Substitutions in a minibinder against ATP23

The target is mitochondrial inner membrane protease ATP23 from Chlorophyta.

Target sequence: MSASSSSPSASASASGADASASGPTPVPASFRRCEQWVEKSMASPVVRFLREKLAEAGCSVEPHPERAPFFHVRHCDQSVAGGFVPTEGVVVCHNHLTSKEEVEHALAHELIHAYDHCRAKNLDWTDCKHHACSEVRAAALSGDCSWKQELLRGRMGLSAQFRSCVRRRAVLSCELNPNCGSTVGARRAVDAVFEKCIADTDPFDRLP

Starting binder sequence: MKKKKIKLPQDDNDKVITKEEQIEKIKKRLKKLVKEYKKDGGKDEKLKKEIYFIDELFGGKELNLLE

Predicted structure:
Amino acid sequence: MSASSSSPSASASASGADASASGPTPVPASFRRCEQWVEKSMASPVVRFLREKLAEAGCSVEPHPERAPFFHVRHCDQSVAGGFVPTEGVVVCHNHLTSKEEVEHALAHELIHAYDHCRAKNLDWTDCKHHACSEVRAAALSGDCSWKQELLRGRMGLSAQFRSCVRRRAVLSCELNPNCGSTVGARRAVDAVFEKCIADTDPFDRLP
Amino acid sequence: MKKKKIKLPQDDNDKVITKEEQIEKIKKRLKKLVKEYKKDGGKDEKLKKEIYFIDELFGGKELNLLE
């Protein structure tokens, strides 16, 4: 799973565990809610656009009878909203997501990772700078750092807060990558790639 | 605006391997790290962190083999 966890861990609610789970193999209500939110989010403009661009790039994520599903709802032990698994697709973590808006942003975030994976032949997810670049792009393009989201987090100074949010979330994700060495290493890698990667809005024409 | 003096990290054309080959190399590295971790008696925290990170790249499935 790509270390795209910075967004969810920073904003993850306290235990949102659904008390309706019971019996040896019950499907938690949070799982069913997350499945419904994922389904609804497929119609959202950003998620639909990214799916279209993945298809255009040769890496369609659309349902197909001969391919395994690309989107997965799972219980995740780590406090993350989801991840991009290069061999499996996008995972969203139902036990850490509490709204459709959070699911939509998580999907967009992970689809940016999928797009980077598709378009870049030499992207190595264990490389700290490669990972950092995709985390900067995902945080910037997913909608999670929009001015509205920053106001809900109590942050002022709209354009400065956007860039600060992107940097902060990219660093949090890269801290999970041991090849960054440390928090200091993660910060250095993010800073080294920040201006180039935030300026690269592909497949969008500009920052949302 | 895009910088033109420095390639994006993912634009490194010096590495000519397929995504399938890259993924296989990482899977082999994970299996090797798990062997080393078990041989050490599960005490090397740096090794444990690398194992968990790589396991997450494969959906967390390989970690069950440690237990």

All structures and binding changes described here are computed predictions, not measurements.

1. The first mutant combines loop substitution V16L with F53D in helix 2. Neither original residue has assignable contacts, since the starting binder cannot be placed reliably on the target. Predicted binding moves downward. The mutant also lacks a dependable position, so contacts cannot explain the decline. The starting design remains the running best.

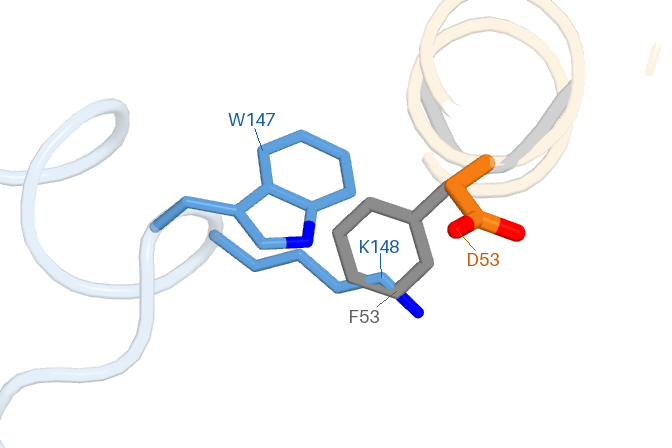
F53D near target W147 and K148, with the old side chain gray, the new one orange and target residues blue. Throughout, dashed lines are the polar contacts of just the one model drawn; the text counts only contacts that most of the models share.

2. K19P and Q22R alter helix 1, and E56S alters helix 2, again at positions without established contacts. The binder is now predicted to bind far more readily, and all three substitutions carry forward. A defined interface appears: R22 hydrogen-bonds to the backbone of target H117, A120 and L123 and to the H117 side chain, P19 rests against H117, and S56 grazes target V85. Arginine's reach and multiple donors plausibly suit this cluster of backbone carbonyls, although the three changes share the credit.

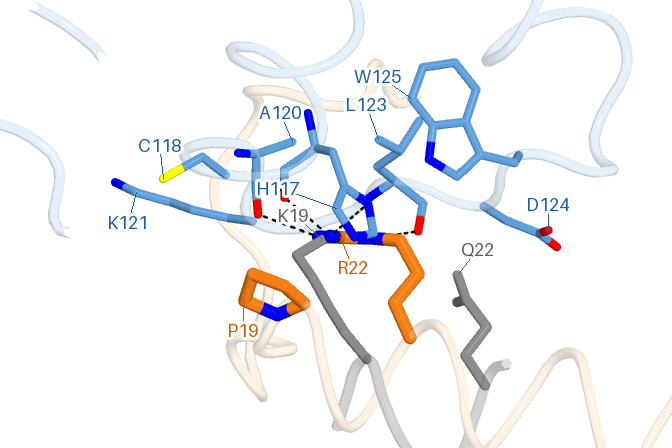
Q22R and K19P beside target H117, A120, L123 and their neighbors.

3. P19A replaces the proline against target H117, while F53Q replaces a ring lying on target T126, H131, N177 and P178. Swapping these in gives a much weaker predicted binder, which is set aside. It has no reliable docking position. Loss of the aromatic surface, of proline's rigidity at the start of helix 1, or of both may be responsible.

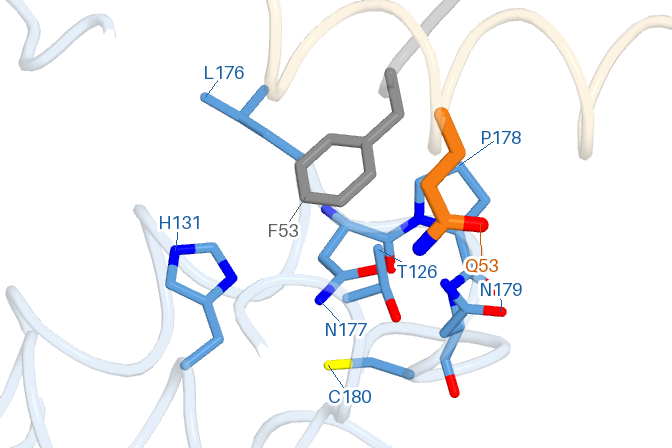
F53Q among target T126, H131, N177 and P178.

4. N13S shortens a loop residue touching target N122, and L57Y changes a helix 2 leucine seated against target P86 and W125. Compared with the running best, predicted binding is far worse, and neither substitution is kept. No trustworthy contacts remain. A rigid tyrosine ring may fit poorly in leucine's place, but the loop change could also contribute.

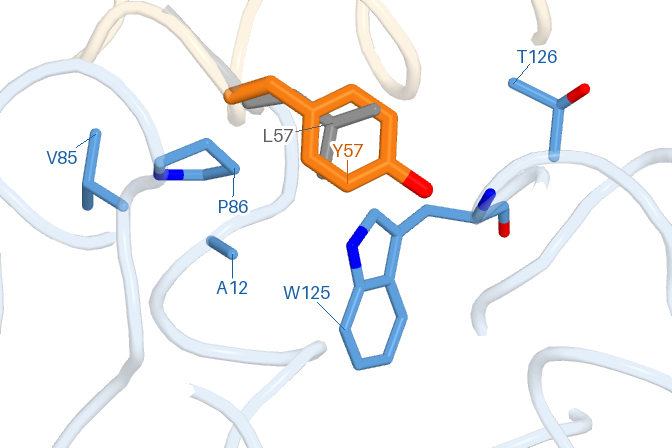
L57Y near target V85, P86, W125 and T126.

5. K7R alters a loop lysine that touches target N122 and hydrogen-bonds through its backbone to target H130. R22A removes the side chain bonded to target H117, A120 and L123. This mutant is expected to bind far worse and is dropped. Its placement becomes uncertain. K7R preserves charge and backbone, whereas alanine can make none of arginine's side-chain hydrogen bonds, making R22A the likelier cause.

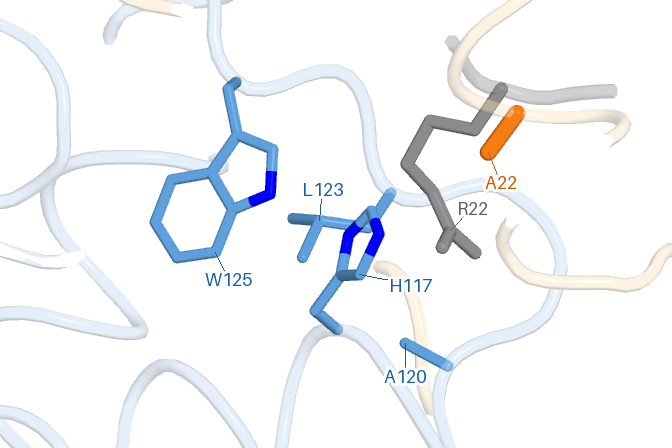
R22A facing target H117, A120, L123 and W125.

6. Q10N shortens a loop residue hydrogen-bonded to target D200, and E50N changes a helix 2 residue hydrogen-bonded to target N179. With both made, predicted binding is essentially untouched, and the running best stays. N10 contacts target H130 instead, while N50 keeps the N179 bond and touches target P178. Binder R29 gains a salt bridge to target D124 as residues 7 to 9 lose contacts with target K121 and N122, so gains and losses may cancel.

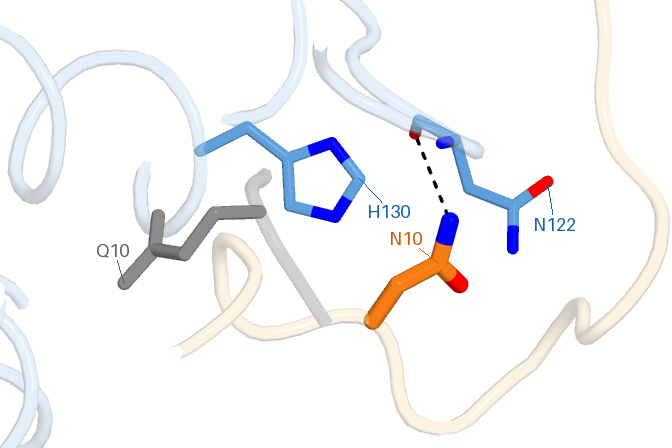
Q10N beside target N122 and H130.

7. L8T changes a loop leucine lying against target V193, K196 and C197, with a backbone bond to target N122. V16W and L57W enlarge residues touching target K121 and the target P86–W125 pair, respectively. Predicted binding falls steeply, and the mutant is discarded. It cannot be docked with confidence. Threonine offers less nonpolar surface and either tryptophan could crowd its site; the result at 57 echoes that with tyrosine, without isolating a cause.

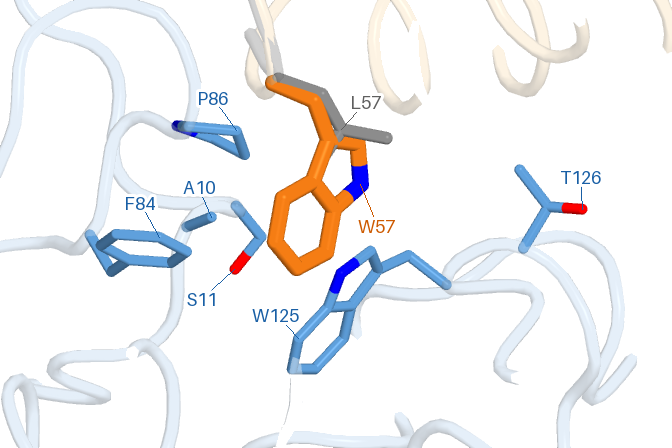
L57W near target F84, P86, W125 and T126.

8. P9M replaces a loop proline that nestles against target L123, H130 and C133 and makes backbone bonds with target K121 and N122. I17D and I54N accompany it, replacing residues that brush target A120 and K121 and contact target T126, respectively. The binder is predicted to bind far less readily, so none is retained. No stable arrangement emerges. A loosened loop and the exchange of isoleucines for polar residues are both plausible reasons.

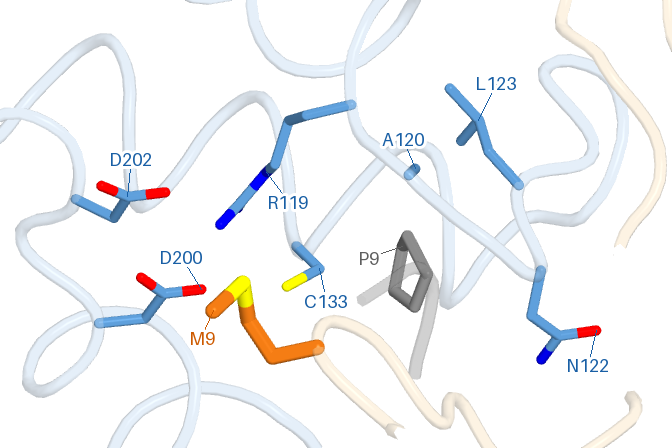
P9M among target N122, L123, C133 and nearby residues.

9. L57M changes the leucine against target P86 and W125, and E67L changes the binder's last residue, which makes no lasting target contact. The result is a stronger predicted binder and the new running best. M57 keeps both partners, adds target M1 and T126, and makes a backbone hydrogen bond to target T87, while L67 stays free of steady contact. Methionine is thus the likelier contributor: its flexible, nonpolar chain may adapt where aromatic rings cannot.

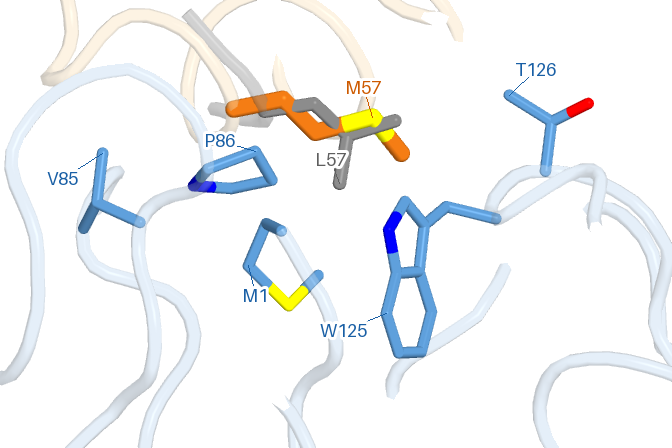
L57M beside target M1, P86, W125 and T126.

10. R22Q returns the arginine bonded to target H117, A120 and L123 to glutamine, and M57R puts a charge against target P86 and W125. Against the running best, computed binding is much worse, and both are rejected. The binder loses its defined position. Glutamine may be too short for arginine's bonding network, and a charged group probably suits the proline and tryptophan surfaces poorly.

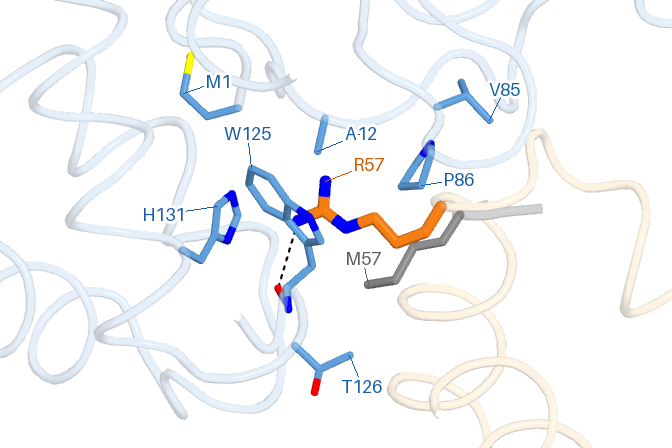
M57R near target P86, W125, T126 and H131.

11. P9V replaces the proline beside target L123, H130 and C133, while I23H changes a helix 1 residue resting on target P86, T87 and H117. This mutant is expected to bind far worse and is not kept. Its interface cannot be assigned reliably. Neither methionine nor valine restrains the backbone as proline does, which would fit both results at position 9, though the more polar H23 could also be at fault.

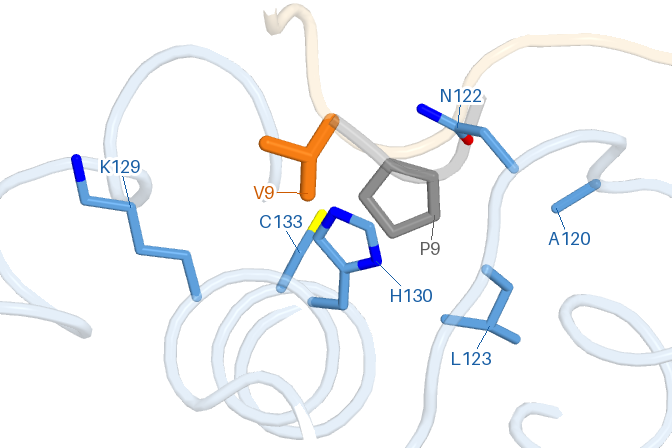
P9V among target N122, L123, H130 and C133.

12. Q10Y replaces the loop glutamine, now touching target R119 and hydrogen-bonded to target D200. I26L changes a helix 1 residue against target W125. Together they improve predicted binding and enter the running best. The binder shifts: Y10 lies against target D116, A120, L123, H130 and C133, hydrogen-bonds to D116, and forms a backbone bond with target N122. L26 only skims target D124 and T126. Binder K3 gains a salt bridge to target D202 and I6 meets target K196 and A199, while K7 and L8 give up their N122 contacts. The ring probably fills a site that glutamine leaves open, although its effect is not isolated.

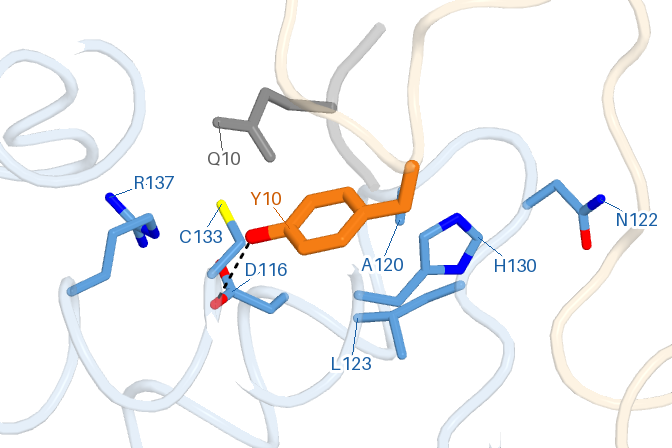
Q10Y among target D116, A120, L123, H130 and C133.

13. L8F enlarges the leucine now against target C133, C197 and D200. N13D changes a residue grazing target K121, and I54L one resting on target T126. Predicted binding goes down, leaving the running best in place. F8 retains only C133, D13 brushes target N122, and L54 scarcely reaches T126. The binder shifts, losing the K3 salt bridge and the I6 contacts, perhaps because phenylalanine is too bulky to seat the N-terminal loop.

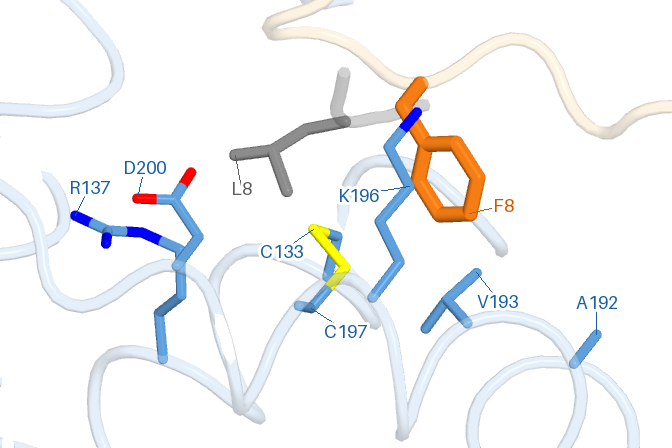
L8F near target C133, V193, C197 and D200.

14. Y10L removes the ring lodged among target D116, L123, H130 and C133, and E50R reverses the charge of the residue bonded to target N179. The binder is now predicted to bind less readily, and neither change carries forward. In the shifted complex, L10 has no persistent contact, R50 touches target P178 without the N179 bond, and binder I6 loses target K196 and A199. Nonpolar character alone seems insufficient at position 10, though E50R may share responsibility.

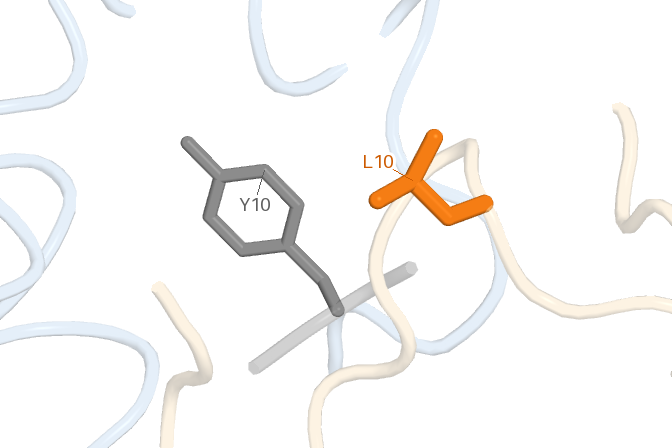
Y10L in close-up, with no target residue near enough to be drawn.

15. D14E lengthens a loop residue salt-bridged to target K121, and S56T enlarges one lightly touching target S15 and V85. Swapping these in leaves predicted binding about level with the running best, which is retained. E14 merely grazes K121, and T56 grazes V85. The salt bridge appears dispensable, perhaps because water competes for exposed charges.

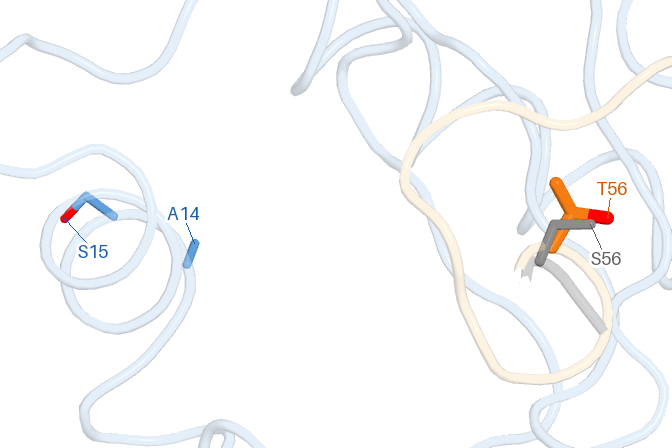
S56T beside target A14 and S15.

16. Y10W enlarges the ring bonded to target D116. I17E changes a loop residue that touches target N122 and makes a backbone bond with target K121, and E50L replaces the partner of target N179. Computed binding is roughly equivalent, so the running best stands. W10 covers the same surface plus target S134 but loses the hydrogen bonds to D116 and N122. E17 keeps its backbone bond, L50 only skims target P178 and N179, and binder D11 and D14 release K121. Aromatic packing at position 10 probably matters more than tyrosine's hydroxyl.

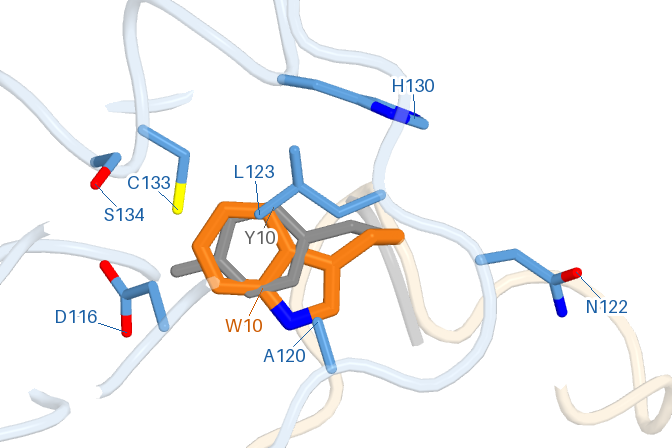
Y10W among target D116, L123, H130, C133 and S134.

The best design overall is mutant 12, carrying Q10Y, K19P, Q22R, I26L, E56S, L57M and E67L. Its interface is modelled with confidence, and its predicted binding far exceeds that of the start.

Final binder sequence: MKKKKIKLPYDDNDKVITPEERIEKLKKRLKKLVKEYKKDGGKDEKLKKEIYFIDSMFGGKELNLLL

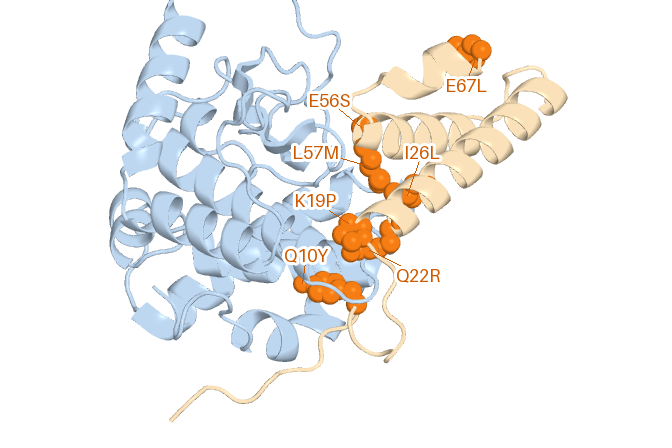
The final complex, with the target pale blue, the binder pale orange and side chains that differ from the start as orange spheres.

Although every mutant combines substitutions, the predictions favor a consistent pattern. The binder's N-terminal loop does best with leucine at 8 and proline at 9 against target C133 and C197, and an aromatic ring at 10 among target D116, L123 and H130. In helix 1, the favored residues are arginine at 22 for the target backbone at H117 and A120, proline at 19 against H117, and isoleucine at 23 against target P86 and T87. In helix 2, they are phenylalanine at 53 against target T126 and P178, and flexible, nonpolar methionine at 57 against target P86 and W125.

Binder positions 14, 50 and 56 appear to tolerate some change. The predictions argue against shortening R22, replacing P9, putting threonine or phenylalanine at 8 or leucine at 10, making 53 polar, and placing an aromatic ring or arginine at 57.